Client: Which surface of this bacterial NUDIX hydrolase does my 78-residue minibinder cover?

Target: MWQTLKTETVFDSRFVKLHKDKVRLPDAAIIDDFYTVTIPNGAMICALTSDGDIILKKEYRYACRSDIIECPAGMFEAYDNDPLDAAQRELLEETGYTSANWQYLGGTRESTSKLTNTMHLFLAENCIKTSEQKLDDTESIELIKIPFNNAINMVMSGEIVSNSTAHLILKVARLKGL

Starting binder: QIYTRAQARQINQSMLDNVEFYGPENVDPDSPFFEFLRQYQEEHGGGPPESPADLDLELFDPDDDEFLDRFMRDYLGQ

The predicted pose of the binder on its target:
Amino acid sequence: MWQTLKTETVFDSRFVKLHKDKVRLPDAAIIDDFYTVTIPNGAMICALTSDGDIILKKEYRYACRSDIIECPAGMFEAYDNDPLDAAQRELLEETGYTSANWQYLGGTRESTSKLTNTMHLFLAENCIKTSEQKLDDTESIELIKIPFNNAINMVMSGEIVSNSTAHLILKVARLKGL
Amino acid sequence: QIYTRAQARQINQSMLDNVEFYGPENVDPDSPFFEFLRQYQEEHGGGPPESPADLDLELFDPDDDEFLDRFMRDYLGQ
């Protein structure tokens, strides 16, 4: 087990925290400048309708300089009680869909060499649209409703490049025997 | 849903991460999670917190079997 000797906060904002740690390895070696990045934990939802479609979003991601197709997802807010609460809020806000049938599929690590956050994965079934999207000023989200098998094929072809989205879609596919 | 112990640990840790990231003063004092933390702190010598800002976060370790057992029982209802 590595031992944290000192943590220095290099940058701190409401979206991102950067730490520089001094750590001791099991062989007593010292790393004086181990950087980690913390963003809020998040939730991502495989949202399925009763007719077998998945609800995806197409959103411009500035960090990628491109439109990215993903499952609905977002970071926890301070007032979210738990990952399910965050998942239900994000699905509603980004898509206007709701569900009474939720299954937690576990947490994943997004980038294990640098990022400290966990993405919590959910399956929501029998999703129905109950409101309009409620997007922030910085969000521009196009909704995509397609057969779930088509989304699986998009993961396999590389049209879907989001790691967490691909993981979630393939995990649900495996759970359903597809 | 029945959570496995590994899943419960991830959820518990994630909820504590959120308290730390945003600051305990931003926790909803009426939330079931605050009530869980308040009770645990009282039983473990931290004194009764009057508000979320009074939480002693060092008491809460999801890798501690007692803390995780209590979370699974009292918060998750398992």
């Amino acid at each position: 087990m590595w031992q944290t000797l000192k943590t220095e906060t290099v940058f701190d904002s409401r979206f991102v925290k950067l730490h520089k740690d001094k750590v001791r390895l099991p062989d007593a070696a010292i790393i004086d400048d181990f950087y980690t990045v913390t963003i809020p934990n998040g939730a991502m939802i495989c949202a399925l309708t009763s007719d077998g479609d998945i609800i995806l979003k197409k959103e411009y991601r500035y960090a990628c300089r491109s439109d990215i197709i993903e499952c609905p997802a977002g970071m926890f807010e301070a007032y979210d009680n738990d990952p399910l609460d965050a998942a239900q809020r994000e699905l509603l806000e980004e898509t206007g869909y709701t569900s009474a049938n939720w299954q937690y599929l576990g947490g994943t690590r997004e980038s294990t060499s640098k990022l400290t956050n966990t993405m919590h994965l959910f399956l929501a079934e029998n999703c129905i649209k109950t409101s309009e999207q409620k997007l922030d000023d910085t969000e521009s989200i196009e909704l995509i409703k397609i057969p779930f098998n088509n989304a699986i094929n998009m993961v396999m072809s590389g049209e879907i490049v989001s790691n967490s989205t691909a993981h979630l879609i393939l995990k649900v596919a495996r759970l359903k025997g597809l | 849903q029945i959570y496995t112990r590994a899943q419960a640990r991830q959820i518990n840790q994630s909820m504590l991460d959120n308290v730390e990231f945003y600051g305990p003063e931003n926790v909803d004092p009426d939330s079931p999670f605050f009530e869980f933390l308040r009770q645990y702190q009282e039983e473990h010598g931290g004194g009764p917190p009057e508000s979320p800002a009074d939480l002693d976060l060092e008491l809460f370790d999801p890798d501690d079997d007692e803390f995780l057992d209590r979370f699974m029982r009292d918060y998750l209802g398992q």

Consultant: It covers a stretch of strands and neighboring loops. The binder's N-terminus lies by target Y104, and its first helix runs past target P83, H120 and N41 toward the patch around K17 and P40. From the third helix, binder Y75 reaches target D82. All structures here, and all verdicts on whether a mutation helps, hurts or preserves binding, are computed rather than measured.

Client: Taking the starting binder as the reference, the best design so far, is the predicted effect of Q7E, S14N and M15V on affinity positive, negative or null?

Consultant: Strongly negative. In the reference's first helix, Q7 touches target Y104, M15 touches target D82, and S14 hydrogen-bonds to target N41 and H120. The variant has no reliable pose, so its contacts are unknown. Asparagine may be too long for the serine's place, but any of the three mutations could be responsible.

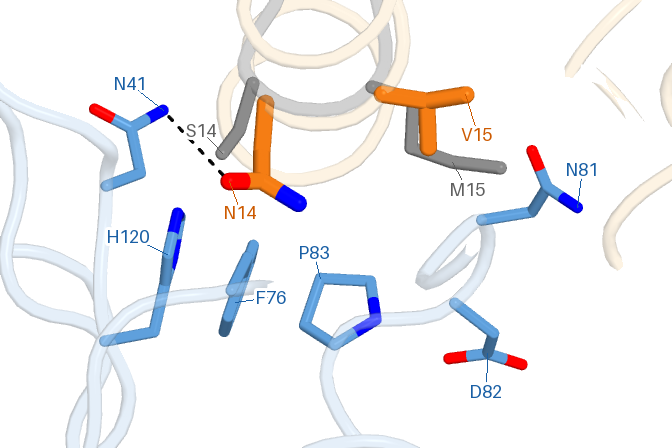
S14N and M15V near target N41, D82 and H120, with old side chains gray, new ones orange and target residues blue. Dashes in these pictures mark polar contacts in a single prediction; the description keeps to bonds found in a majority of the models.

Client: Suppose I claim that the I11L, S14N variant and the reference bind about equally. True or false?

Consultant: False; it is predicted to bind far worse. Binder I11 normally rests against target P83 and Y104, and leucine keeps the hydrophobicity while moving the branch point. Again no dependable pose emerges. S14N is common to both variants, which makes it a suspect without clearing leucine.

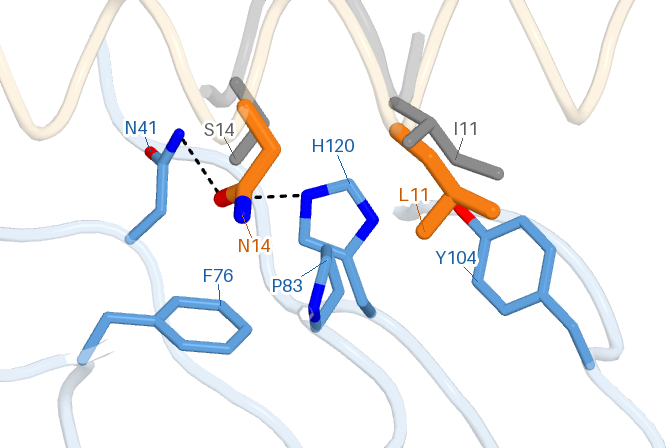
S14N and I11L beside target N41, P83, Y104 and H120.

Client: I need a binder at least as good as the reference. Does I11G with F21W clear that bar?

Consultant: No, the prediction falls far short. Binder F21 nestles among target R14, F15, K17, T38, I39 and P40, and tryptophan may not fit there. Glycine removes the side chain facing target P83 and Y104 and tends to weaken helices. With no trustworthy pose, both explanations remain open.

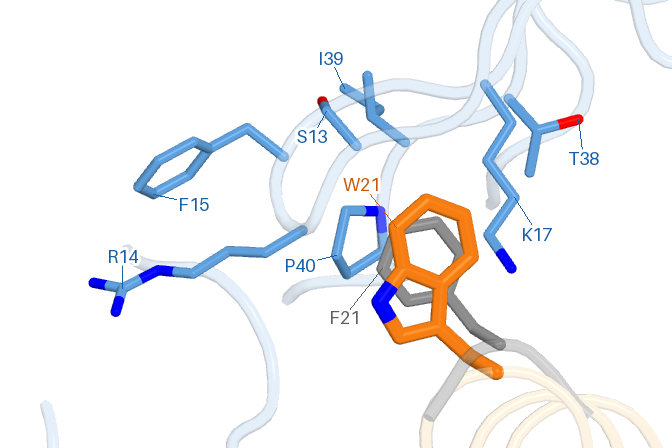
F21W amid target R14, F15, K17, T38, I39 and P40.

Client: Do S14K and Y75D raise affinity, lower it or leave it alone?

Consultant: They lower predicted affinity sharply, and the binder cannot be placed with confidence. Lysine puts a long, charged chain where a small hydroxyl met target N41 and H120. Aspartate replaces the tyrosine that hydrogen-bonded to target D82, and the two acids might repel.

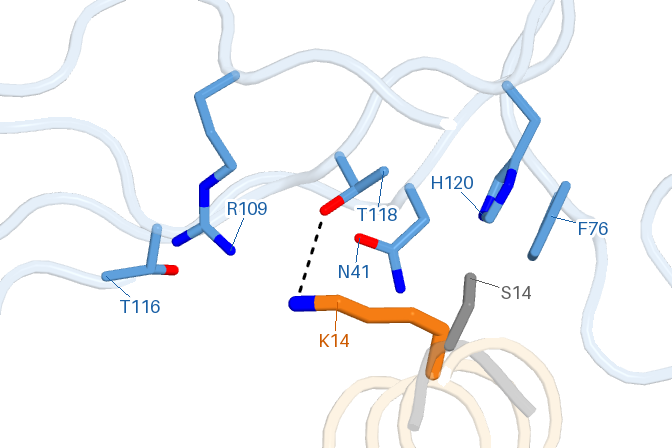
S14K near target N41, F76, T118 and H120.

Client: True or false: a variant with Y3N, F21M and N26Q binds about as well as the reference.

Consultant: False; its modelled binding is weaker. Binder M21 keeps target F15, K17 and P40 but loses R14, T38 and I39, suggesting that a flexible chain fills this patch less well than a ring. Binder N3 leaves target Y104 and only grazes Q103. Binder Q1 also lets go of that tyrosine, though I2 now touches it. In a loop, binder Q26 settles closer to target A78, apparently too little compensation.

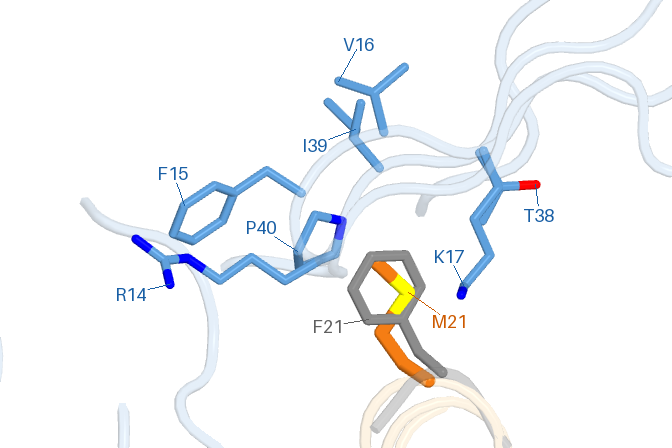
F21M with target R14, F15, K17, T38, I39 and P40.

Client: Would Q1M with Q7E at least match the reference?

Consultant: Yes, it is predicted to surpass it. Binder Q1 touched target Y104 and hydrogen-bonded to its backbone. Methionine gives up that bond but spreads across target L84, W102, Q103, Y104 and F122, a largely hydrophobic surface suited to its nonpolar chain. Binder E7 touches target Y104 as glutamine did. The contacts point toward methionine, though neither mutation appears alone. Both carry forward into the new reference.

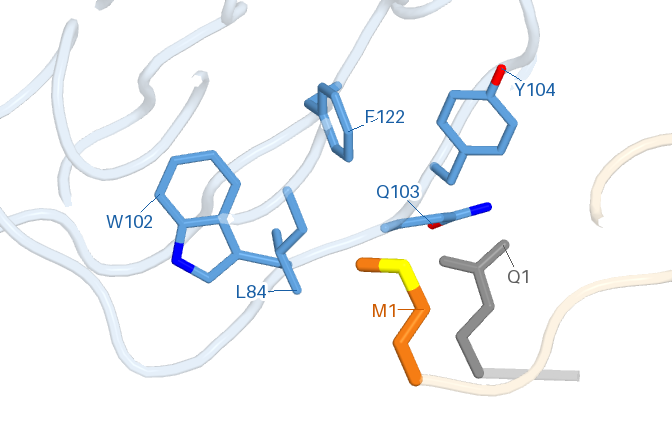
Q1M beside target L84, W102, Q103, Y104 and F122.

Client: Against that reference, is the effect of I11Y and S14F positive, negative or null?

Consultant: Negative by a wide computed margin, with no credible pose. These positions sit about a helical turn apart, facing target P83 and Y104, and N41 and H120, respectively. Two aromatic rings could hold the helix away from the surface, and phenylalanine cannot make serine's side-chain hydrogen bonds.

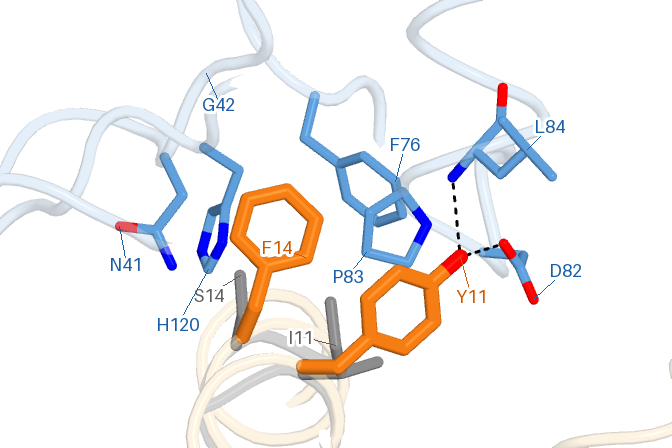
S14F and I11Y near target N41, P83 and H120.

Client: My claim is that Y3F with F21S leaves binding about the same. Is that true?

Consultant: No, binding is expected to weaken. Binder F3 still lies against target Y104, but S21 merely brushes K17, vacating the patch the ring filled. That seems the likelier cost. Binder M1 also loses target F122, and added contacts from binder Q10 to target G107 and binder S14 to target N41 and F76 do not make up the difference.

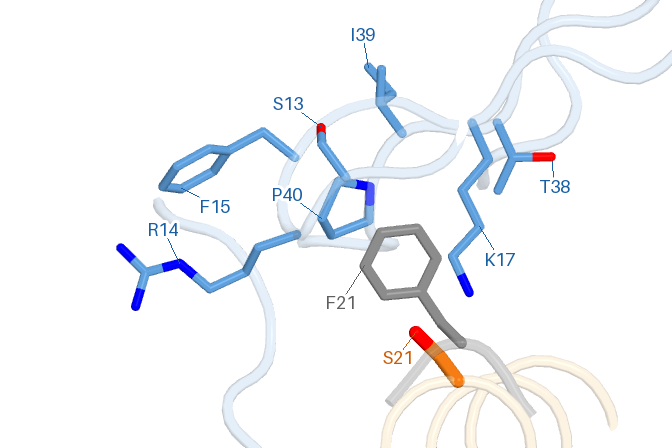
F21S among target R14, F15, K17, T38 and P40.

Client: Does the M15I, Y75A variant meet the reference's standard?

Consultant: It falls short in the prediction. Binder I15 retains target D82 and adds N81, which binder F33 now touches too. But A75 has no lasting contact, so the tyrosine's hydrogen bond to target D82 is gone. That loss may be the reason, although isoleucine could contribute.

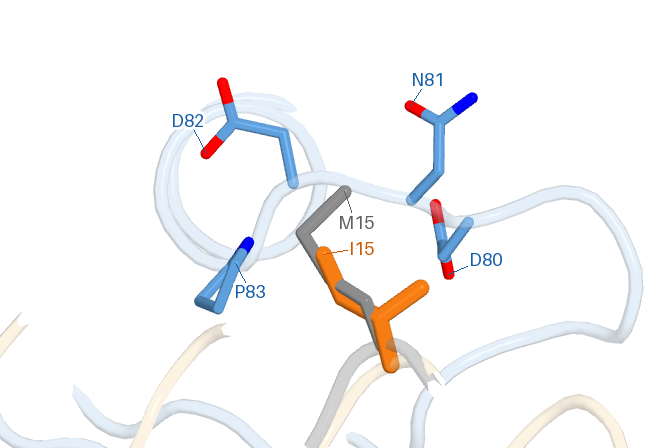
M15I next to target N81, D82 and P83.

Client: Which way do D17I and F21N move affinity, if at all?

Consultant: Steeply down, by the computation. Binder D17 hydrogen-bonded to target N41, which isoleucine's side chain cannot do, and it hardly reaches that residue. Binder N21 keeps only a faint touch on target K17, and binder M1 slips off target F122. Losing a polar link and the ring's packing together probably loosens this end of the helix.

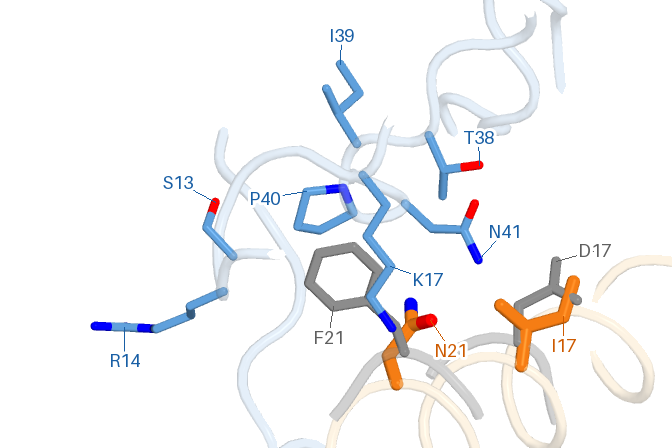
F21N and D17I near target K17, T38, P40 and N41.

Client: N18Q with E20H binds about as well as the reference: true or false?

Consultant: False; it is predicted to bind worse. Binder N18 touches target F76 and hydrogen-bonds to the backbone of E77. Glutamine keeps both and adds a bond to target D80's backbone, while binder M15 gains target N81. Binder position 20 only skims target K17 either way. These contacts don't explain the drop, though histidine does remove a negative charge near that lysine.

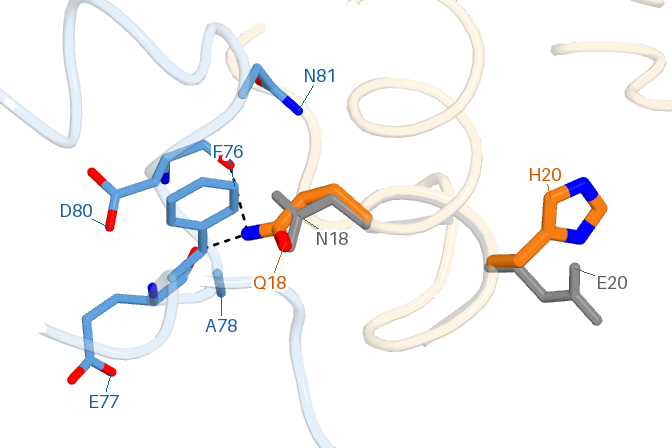
N18Q and E20H with target F76, E77 and D80.

Client: If I need to match the reference, will Y3Q with S31F do?

Consultant: No, its predicted binding is lower. In a binder loop, F31 lies against target Y79 and N81, where serine scarcely reached N81, and binder Y75 gains a hydrogen bond to target N81. However, binder Q3 abandons target Y104 for a glancing touch on Q103, and binder M1 loses target W102. As with Y3N, removing the ring seems to unsettle the N-terminus.

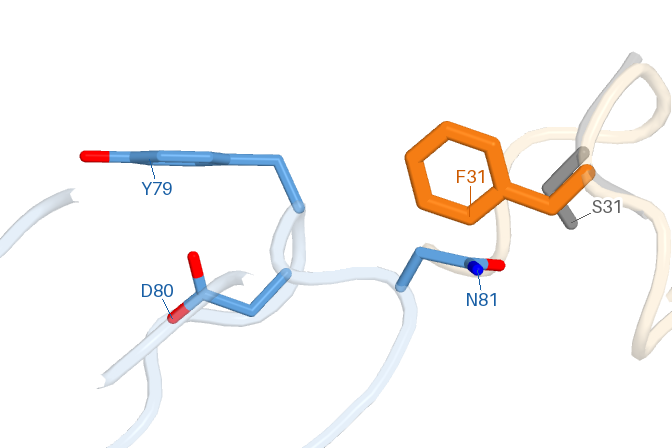
S31F beside target Y79, D80 and N81.

Client: Is the combined effect of Q10N, F21T and S31Y favorable, unfavorable or neutral?

Consultant: The prediction is very unfavorable, and the pose is unresolved. Binder Q10 hydrogen-bonded to target G107's backbone, which the shorter asparagine may not reach. Threonine removes the ring from the patch around target P40, and tyrosine adds bulk near target N81. Their shares cannot be separated.

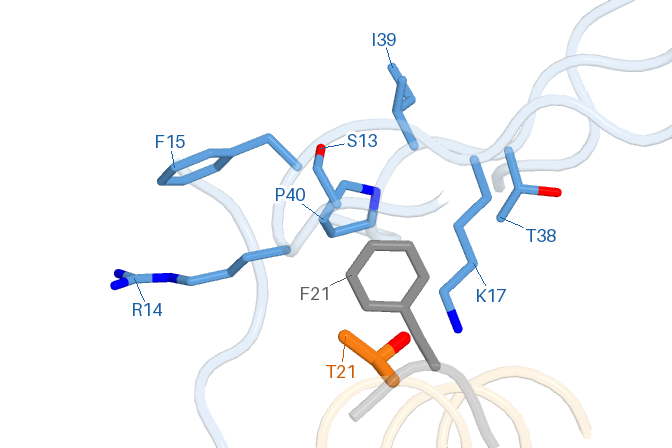
F21T amid target R14, F15, K17, T38 and P40.

Client: Say I claim that Y22F with Y75R makes little difference to binding. True or false?

Consultant: False; the modelled loss is large. Binder F22 keeps target E77 and A78 and adds P40, but without the hydroxyl it loses the hydrogen bond to target F76's backbone. Arginine might look like a partner for target D82, yet binder R75 makes no persistent contact. Both tyrosines' hydrogen bonds vanish, which plausibly accounts for the decline.

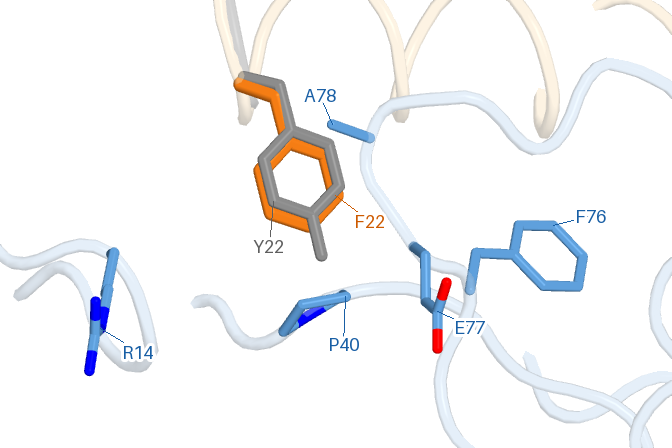
Y22F near target P40, F76, E77 and A78.

Client: Is a variant with S14Q and N18F at least as good as the reference?

Consultant: No, it is predicted to be much worse, with no convincing pose. Phenylalanine removes the amide that bonded to target E77's backbone, and glutamine lengthens the side chain facing target N41 and H120. Every serine replacement so far has been larger and has fared badly, suggesting tight space, though each came with other mutations.

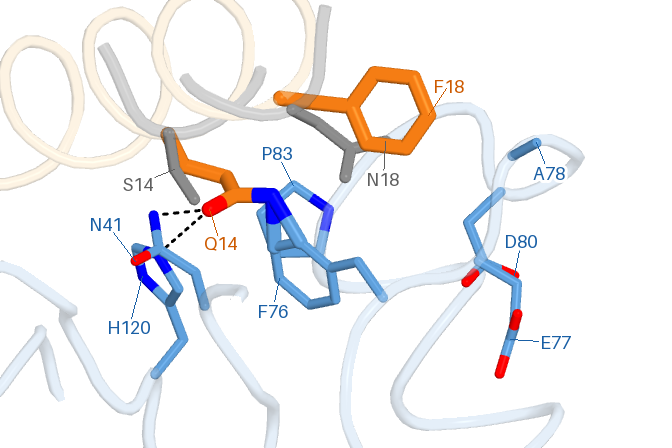
S14Q and N18F by target N41, F76, E77 and H120.

Client: What about N12L, V27M and L76F: a positive, negative or null effect?

Consultant: Positive, as computed, so all three are kept. None of the original side chains holds the target steadily. Binder L12 still doesn't, while binder M27 just brushes target A78 and binder F76 grazes target D82. Elsewhere, binder Q10, M15 and Y75 gain packing with target G107, P83 and D82, respectively, and binder M1 loses target F122. The mutations may help seat the helices, but their own contacts explain little.

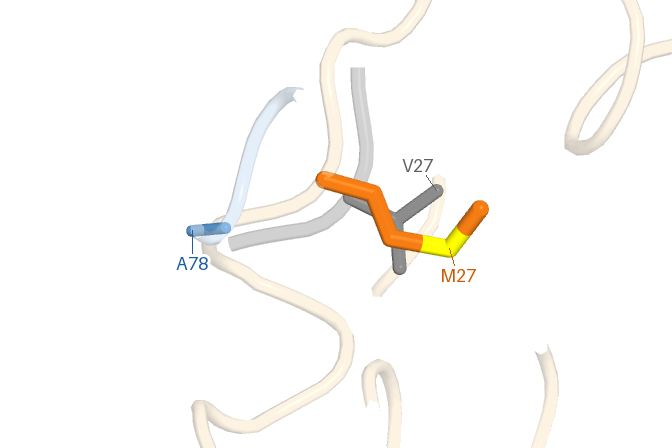
V27M near target A78.

Client: Which design is best overall?

Consultant: The one carrying Q1M, Q7E, N12L, V27M and L76F. It is predicted to bind far better than the starting binder, with a confidently modelled interface.

Final binder: MIYTRAEARQILQSMLDNVEFYGPENMDPDSPFFEFLRQYQEEHGGGPPESPADLDLELFDPDDDEFLDRFMRDYFGQ

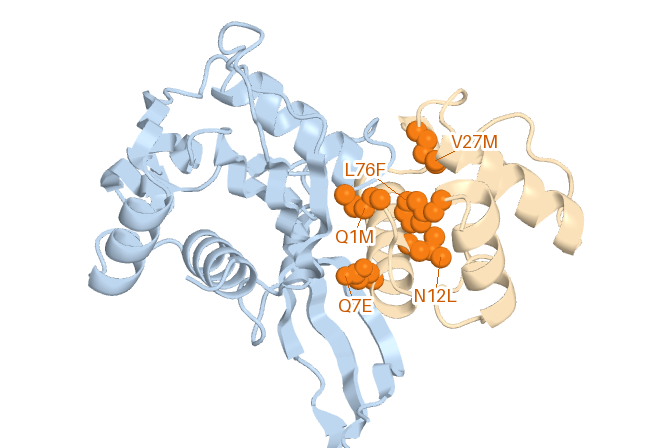
The whole final complex, with the target pale blue, the binder pale orange and side chains that differ from the start as orange spheres.

Client: So what does this target want from a binder?

Consultant: The predictions favor hydrophobic anchors joined by well-placed hydrogen bonds, bearing in mind that no mutation was assessed alone. The anchors are binder M1 against target L84, W102 and Y104, an aromatic ring at binder position 3 beside Y104, binder I11 against target P83 and Y104, and binder F21 among target K17, T38 and P40.

For the polar links, they favor a small serine at binder position 14 facing target N41 and H120. Binder Q10, D17 and N18 supply bonds to target G107, N41 and E77, respectively, and binder tyrosines 22 and 75 reach target F76's backbone and D82.

They argue against bulk at binder position 14, replacing I11 or F21, and giving up those tyrosines. Extra contacts at the rim did not rescue variants that weakened the core, so the predictions favor keeping it intact while exploring hydrophobic residues around it.